The starting design was a 79-residue helical minibinder set against a PAS domain-containing protein from Alphaproteobacteria.

Target sequence: MSVTHQSLLDAMDGIAIVLDEELRISQIGKTNWEKFIDDNPPPQDAAPRNLTNESVVGLPITDFFAGDAVRATFGDLFKKVLGGARPAVQIDYRCDAPELRRDMRLSVSPIITGADKRYLLYQSVTLAVQQRPKLPLFCAPVADQEAEDILTLCAICARVAWPIGAPTGAREWIDSAEYYRRDGEEVAVISHGFFEECFARLQDED

Starting binder sequence: MLFDILDRLRAGEEEAIKEGEELFERLMDAIPSPNRRAIVYYMFKDAIKIGIRRSKGEVKEEYRELLEKVDRRYERSRR

A model of the two together, with the target as the first chain:
């Protein structure tokens, strides 16, 4: 009787992914991946669905992050874990759907083989899910229009910078639901970035 | 400091253009890590693009010129 690498990965909680030395998806836990897809409403019909497990193997993990600065930041963190400059990453973050608040924990740790090669175990686990009234912010983007309605969303805490366009002294980061309670405009474009305190926490090693 | 400048660039402030360029140049000179230079570059690029959308007239053209300068400076840093 033997436990295969795939059967072990399939038994792990949450989204479990093995990343190679180039931060590309080499293997995924299929059971939990299918459950993740079932639990997340599909995007609007205007965009193709590219979350099937056949289509994701070989892709850089950062292709699944929104925002160039966000991609670069997580890429740097993962490369540090891969190279041993950082022992691991553990980040509690938001991965909301329109009607769901989801509190998640990302863990990234090295997989050490008998050779010089290192892989990463990327695991994202759901800590809590809460139903809520739909927030348009988390719906699929509509490609048209209101060029001046850009809302900055933090990739970690899902807070938004409000009021829109305010400089630091006049700006606060507020919960996404609170944005709509304050009569926030319908969102045309989301800029994915970081609340400065969240960015600072990512740069600290623990 | 960095986030202050980025917020002012996003707001489309004219005065932020020169201050942003100077800070970006200093950061590209000072940061030894190529990965960290990329992070800063993308933060500035995103903020400047938003500033282009929020500014008007000659200020908007100054923002477009800033974007070109930032792109060129970053490319020089990528040997």
């Amino acid at each position: 009787m033997s436990v295969t690498h795939q059967s072990l990965l399939d038994a792990m909680d949450g989204i479990a992914i093995v990343l190679d030395e180039e931060l590309r998806i080499s293997q995924i836990g299929k059971t939990n991946w299918e459950k993740f897809i079932d639990d997340n409403p599909p995007p609007q019909d205007a965009a193709p669905r590219n979350l099937t497990n056949e289509s994701v193997v070989g892709l850089p993990i950062t292709d699944f992050f929104a925002g160039d600065a966000v991609r670069a930041t997580f890429g740097d963190l993962f490369k540090k874990v891969l190279g041993g400059a950082r022992p691991a990453v553990q980040i509690d973050y938001r991965c909301d759907a329109p009607e769901l608040r989801r509190d998640m924990r990302l863990s990234v740790s090295p997989i050490i083989t008998g050779a010089d090669k290192r892989y990463l175990l990327y695991q994202s686990v759901t800590l809590a899910v809460q139903q809520r009234p739909k927030l348009p912010l988390f719906c699929a983007p509509v490609a048209d229009q209101e060029a001046e309605d850009i809302l900055t969303l933090c990739a970690i805490c899902a807070r938004v910078a409000w009021p829109i366009g305010a400089p630091t002294g006049a700006r606060e980061w507020i919960d996404s639901a609170e944005y709509y309670r304050r009569d926030g405009e319908e969102v045309a474009v989301i800029s994915h970035g970081f609340f400065e305190e969240c960015f600072a926490r990512l740069q600290d090693e623990d | 400091m960095l986030f202050d400048i980025l917020d002012r660039l996003r707001a489309g402030e004219e005065e932020a253009i020169k201050e942003g360029e100077e800070l970006f140049e200093r950061l590209m000179d000072a940061i030894p890590s190529p990965n960290r230079r990329a992070i800063v570059y993308y933060m500035f690029k995103d903020a400047i693009k938003i500033g282009i959308r929020r500014s008007k007239g000659e200020v908007k053209e100054e923002y477009r010129e800033l974007l070109e300068k930032v792109d060129r400076r970053y490319e020089r840093s990528r040997r």

All structures and outcomes here came from computation, not experiment.

Two binder helices made the contacts. On helix 1, F3 rested against target E196 and F199, while D4 and D7 hydrogen-bonded to target T168. Helix 3 ran from target D76 and K80, past F199, to the loop around I150.

## Candidate 1: R36E, R53N

Binder R36 sat near the like-charged target K80, and R53 touched target I150 and hydrogen-bonded to the A147 backbone. With R36E and R53N, the binder was predicted to grip worse than the starting design, which was kept. E36 formed a salt bridge with K80 but lay near the acidic D76, while N53 lost the backbone bond. Either drawback may have mattered.

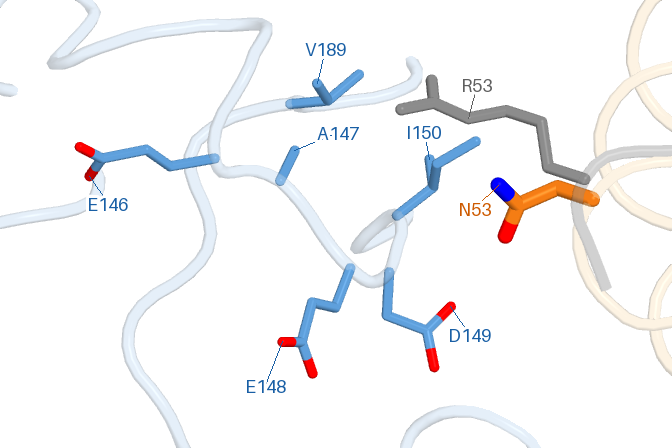
R53N beside target A147 and I150, with the old side chain gray, the new one orange and target residues blue. The close-ups each come from a single predicted structure, whose polar contacts are dashed; the description keeps to bonds found in a majority of the models.

## Candidate 2: R8Q, R10K, I39K, R53Y

Binder R8 and R10 grazed target P167 and T152, R53 lay on I150, and I39 nestled among A72, T73, D76 and F199. Predicted affinity following these four swaps turned out far lower. No reliable pose emerged. Putting lysine's charge into the partly hydrophobic site at 39 was a plausible, unproven cause.

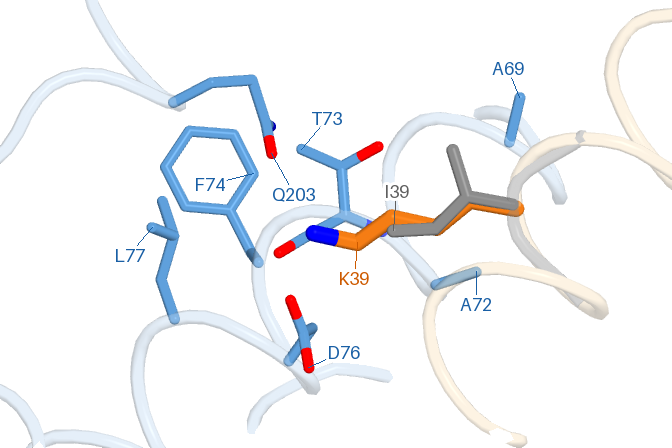
I39K, laid onto the earlier pose, among target A72, T73 and D76.

## Candidate 3: R36Q, R54N

Binder R36 faced target K80, while R54 hydrogen-bonded to the I150 backbone and touched G165. Per the model, binding after both swaps moved sharply downward. Q36 hydrogen-bonded to D76, but N54 only brushed G165, perhaps too short to anchor this end. Binder E13 also replaced D7 as a partner of target T168.

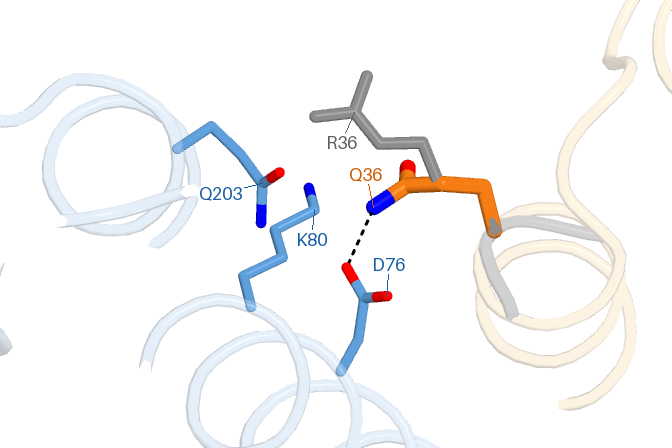
R36Q near target D76 and K80.

## Candidate 4: R53N, R54H

Binder R53 and R54 held the target backbone at A147 and I150, respectively. The double variant was predicted to bind more strongly than the starting design and became the best design so far. N53 hydrogen-bonded to the E148 backbone, and H54 preserved both arginine contacts, although binder D7 lost its T168 contacts and R171 salt bridge. Histidine's compact ring may have suited the loop, but it was not tested alone.

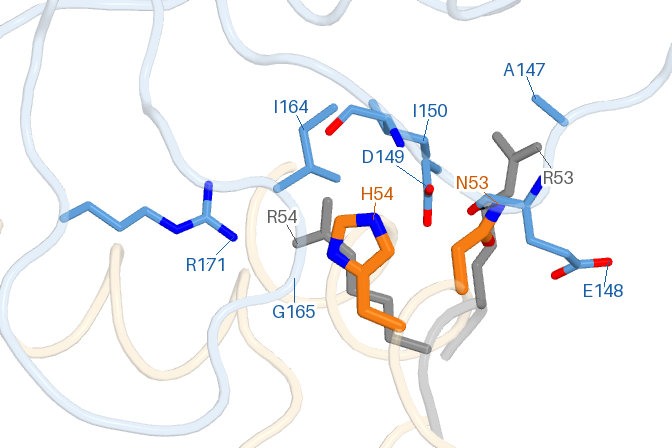
R54H and R53N against target E148, I150 and G165.

## Candidate 5: F3M, E13D, R36E, D46E

Binder F3 now touched target F194, E196 and F199. E13 hydrogen-bonded to T168, D46 did so to S191, and R36 remained near K80. These swaps rendered the binder far less potent in the prediction and were dropped. E36 paired with K80 and E46 kept S191, but M3 lost F194 and the shorter D13 let go of T168. Those two losses probably loosened the helix 1 side.

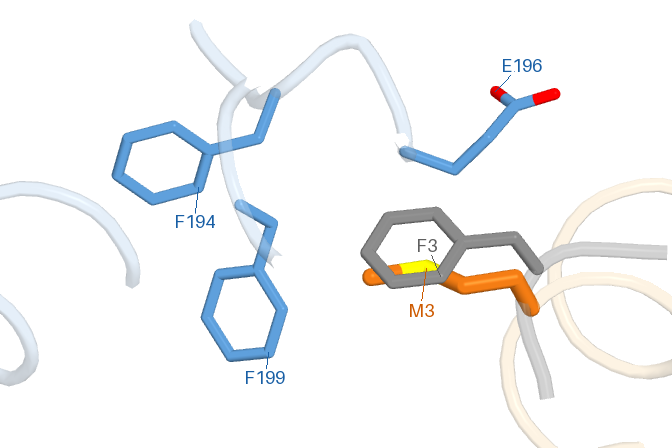
F3M against target F194, E196 and F199.

## Candidate 6: F3L, H54Q

Binder F3 lay against the target's two phenylalanines, and H54 held the I150 backbone. In the model, the variant behaved as a badly compromised binder. It had no dependable pose to inspect. Both swaps removed rings, so either may have cost a close fit.

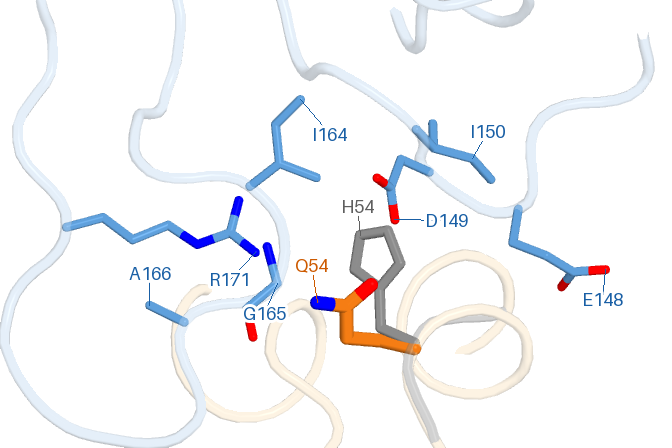
H54Q, laid onto the earlier pose, near target I150 and G165.

## Candidate 7: D7L, R36V, Y42M, D46N

Binder D7 touched target R171, R36 neighboured K80, Y42 covered D68 and A69, and D46 hydrogen-bonded to S191. With these swaps, the binder was predicted to grip far worse than the best design so far. Its placement was too uncertain for contacts to explain why.

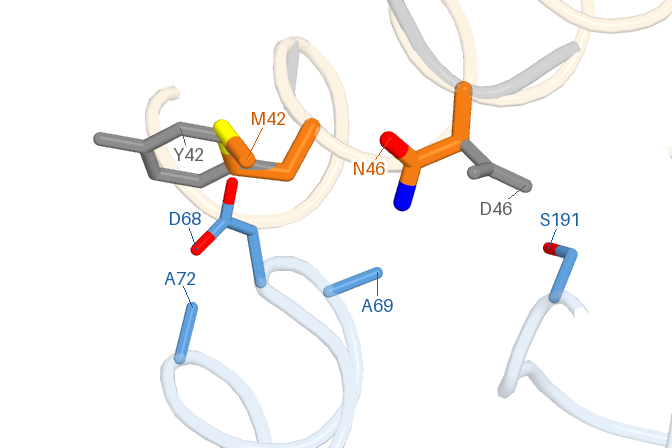
Y42M and D46N, laid onto the earlier pose, near target D68, A69 and S191.

## Candidate 8: D4R, I50V

Binder D4 no longer had a steady partner, and I50 leaned on target I150. Computed affinity following the two swaps turned out higher, and both were carried forward. R4 found no steady partner either, while V50 retained I150. Binder H54 gained target I164, though D46 lost S191 and approached the like-charged D68. The smaller valine may have let the helix settle closer, but the added positive charge could also have contributed.

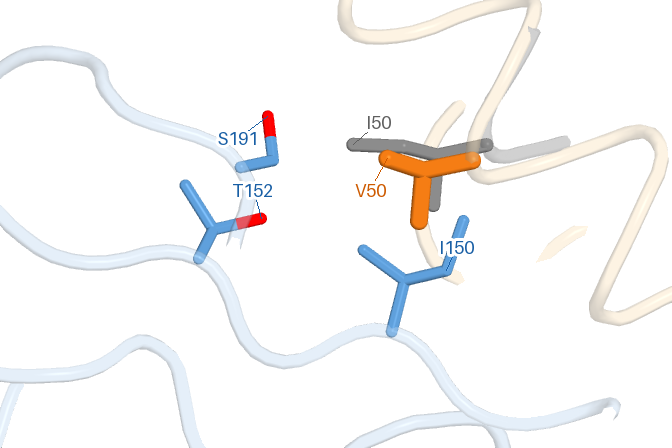
I50V beside target I150, T152 and S191.

## Candidate 9: Y42I, N53M

Binder Y42 rested on target D68 and A69, and N53 on I150. Modelled binding after these swaps moved far below the best design so far. No trustworthy pose was found. As in candidate 7, tyrosine's broad ring was gone, a possible shared cause.

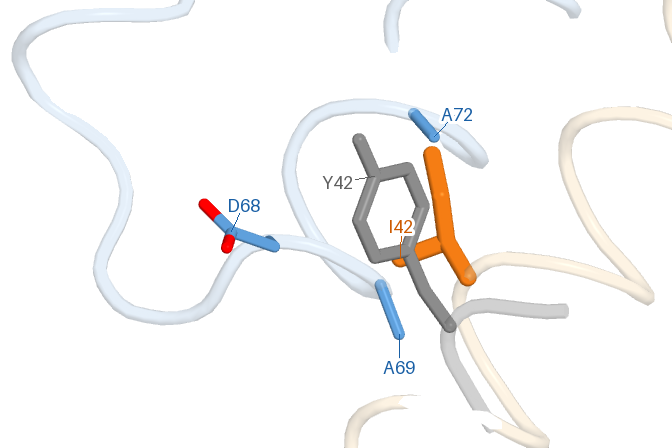
Y42I near target D68, A69 and A72.

## Candidate 10: F3K, N35R

Binder F3 occupied the patch around target F194 and F199, and N35 hydrogen-bonded to D76. The variant was expected to bind far less strongly than the best design so far. Its pose was unresolved, but charged lysine seemed a poor match for the aromatic patch, even with E196 nearby.

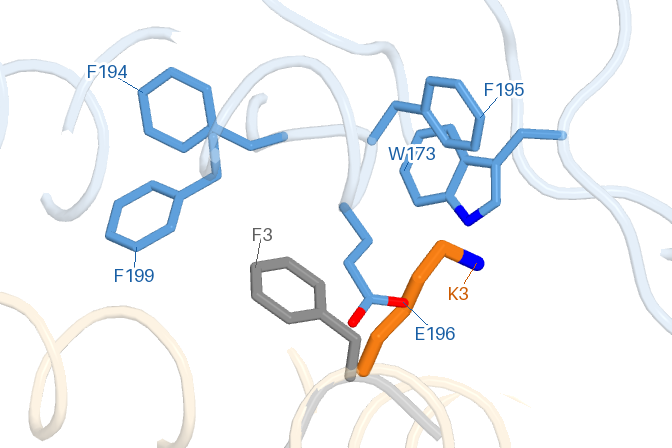
F3K, laid onto the earlier pose, among target F194, E196 and F199.

## Candidate 11: V50I, H54R

Binder V50 touched target I150, while H54 lay against I150 and I164 and hydrogen-bonded to both backbones. Restoring the original residues made the binder far less potent in the model. I50 still touched I150, but R54 traded the backbone bonds for a salt bridge with D149, and binder F3 lost target F194. A snug fit to this loop apparently mattered more than a charge pair.

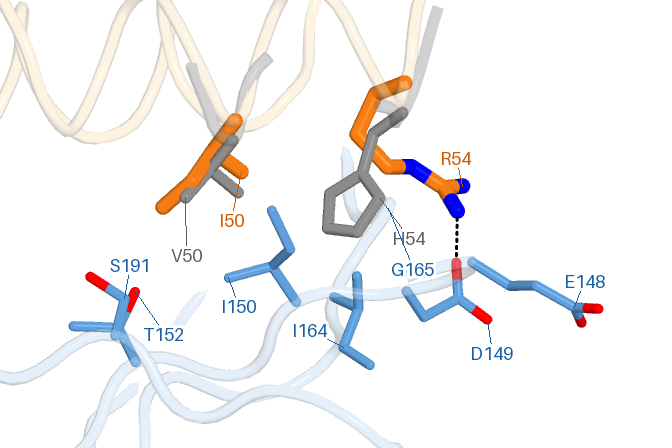
H54R and V50I near target D149, I150 and I164.

## Candidate 12: R8M, S33D, R36E, I39V

Binder R8 skimmed target R171, S33 had no steady partner, R36 faced K80, and I39 filled the site beside A72 and F199. The variant behaved as an improved binder in the prediction, and all four swaps were kept. M8 settled on T168 with a backbone hydrogen bond, E36 formed a salt bridge with K80, and V39 kept every neighbour except T73. Binder N35 switched its hydrogen bond from target D76 to K79. These new contacts perhaps outweighed placing the acidic D33 and E36 near D76. R36E had also appeared in two losing candidates, so it could not claim the credit.

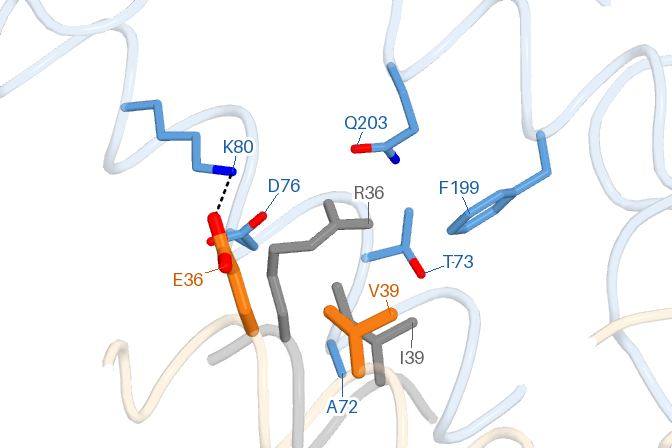
I39V and R36E near target A72, D76, K80 and F199.

## Candidate 13: F3A, E13Y

Binder F3 touched target F194, E196 and F199, and E13 hydrogen-bonded to T168. With both swaps, the predicted grip was far worse. Y13 spread over A166, P167 and T168, bonding to the loop's backbone, but A3 reached only E196. Lost aromatic packing was the likelier cause, consistent with the other swaps at position 3.

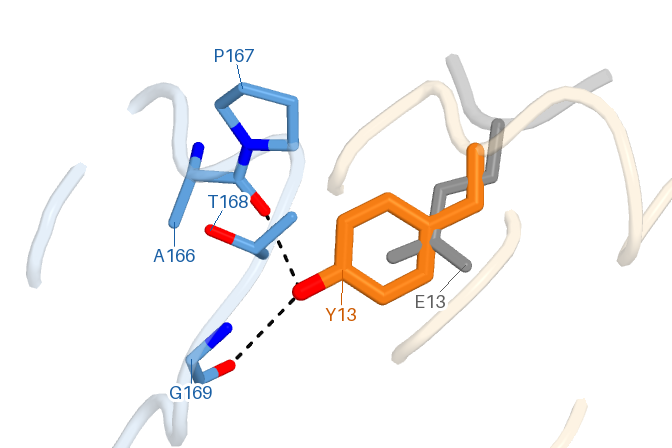
E13Y along target A166, P167, T168 and G169.

## Candidate 14: D33S, N53Y

Binder D33 sat near target D76, while N53 touched I150 and hydrogen-bonded to the A147 backbone. Predicted affinity following these swaps was about unchanged, so the best design so far stayed. S33 removed a like-charge pairing and Y53 lay on A147 and I150, but binder N35, N53 and H54 each gave up a hydrogen bond. Gains and losses may have cancelled.

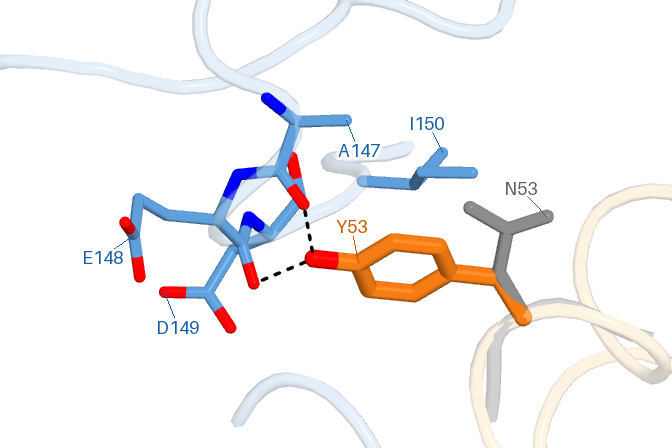
N53Y beside target A147 and I150.

## Candidate 15: R26E, V39T

Binder R26, on helix 2, had no steady target contact, and V39 touched target A72, D76 and F199. Per the model, binding after these swaps moved downward, and they were dropped. E26 stayed unpartnered. T39 hydrogen-bonded to the A72 backbone and touched T73 but lost D76 and F199, suggesting that a hydroxyl suited this site less than a methyl.

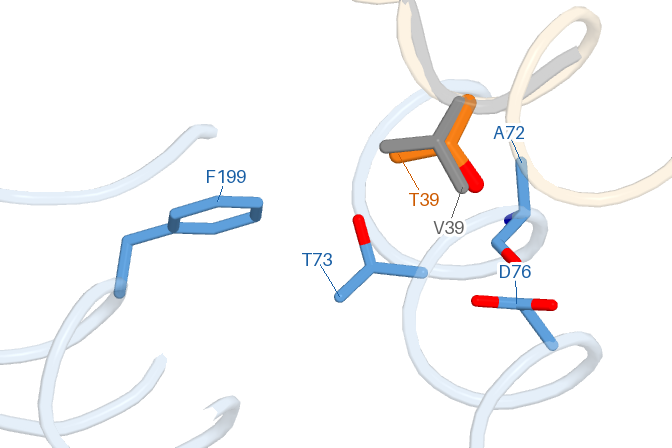
V39T among target A72, T73, D76 and F199.

## What the target wants

Candidate 12 was the best overall, predicted to bind far better than the start, with a confidently modelled interface. It carried D4R, R8M, S33D, R36E, I39V, I50V, R53N and R54H.

Final binder sequence: MLFRILDMLRAGEEEAIKEGEELFERLMDAIPDPNERAVVYYMFKDAIKVGINHSKGEVKEEYRELLEKVDRRYERSRR

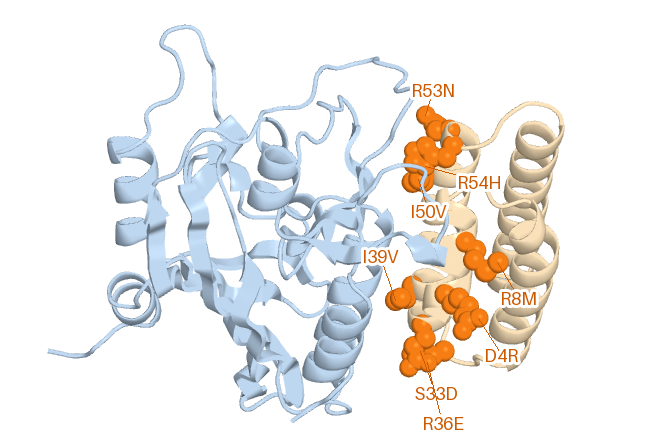
The final complex, with the target pale blue, the binder pale orange and side chains that differ from the start as orange spheres.

Because swaps always came in groups, preferences at single positions remain inferences. The predictions favored a hydrophobic core around target F194 and F199, with phenylalanine at binder position 3, a branched nonpolar residue at 39 and methionine at 43. They also favored tyrosine at 42 over target D68 and A69, and valine at 50 with histidine at 54 against the I150 region. At the edges, binder M8 and E13 held target T168, N35 and E36 met K79 and K80, and position 53 appeared to tolerate asparagine or tyrosine.

The predictions argued against removing the rings at 3, 42 or 54, putting a polar or charged side chain at 39, or giving up close packing for a salt bridge.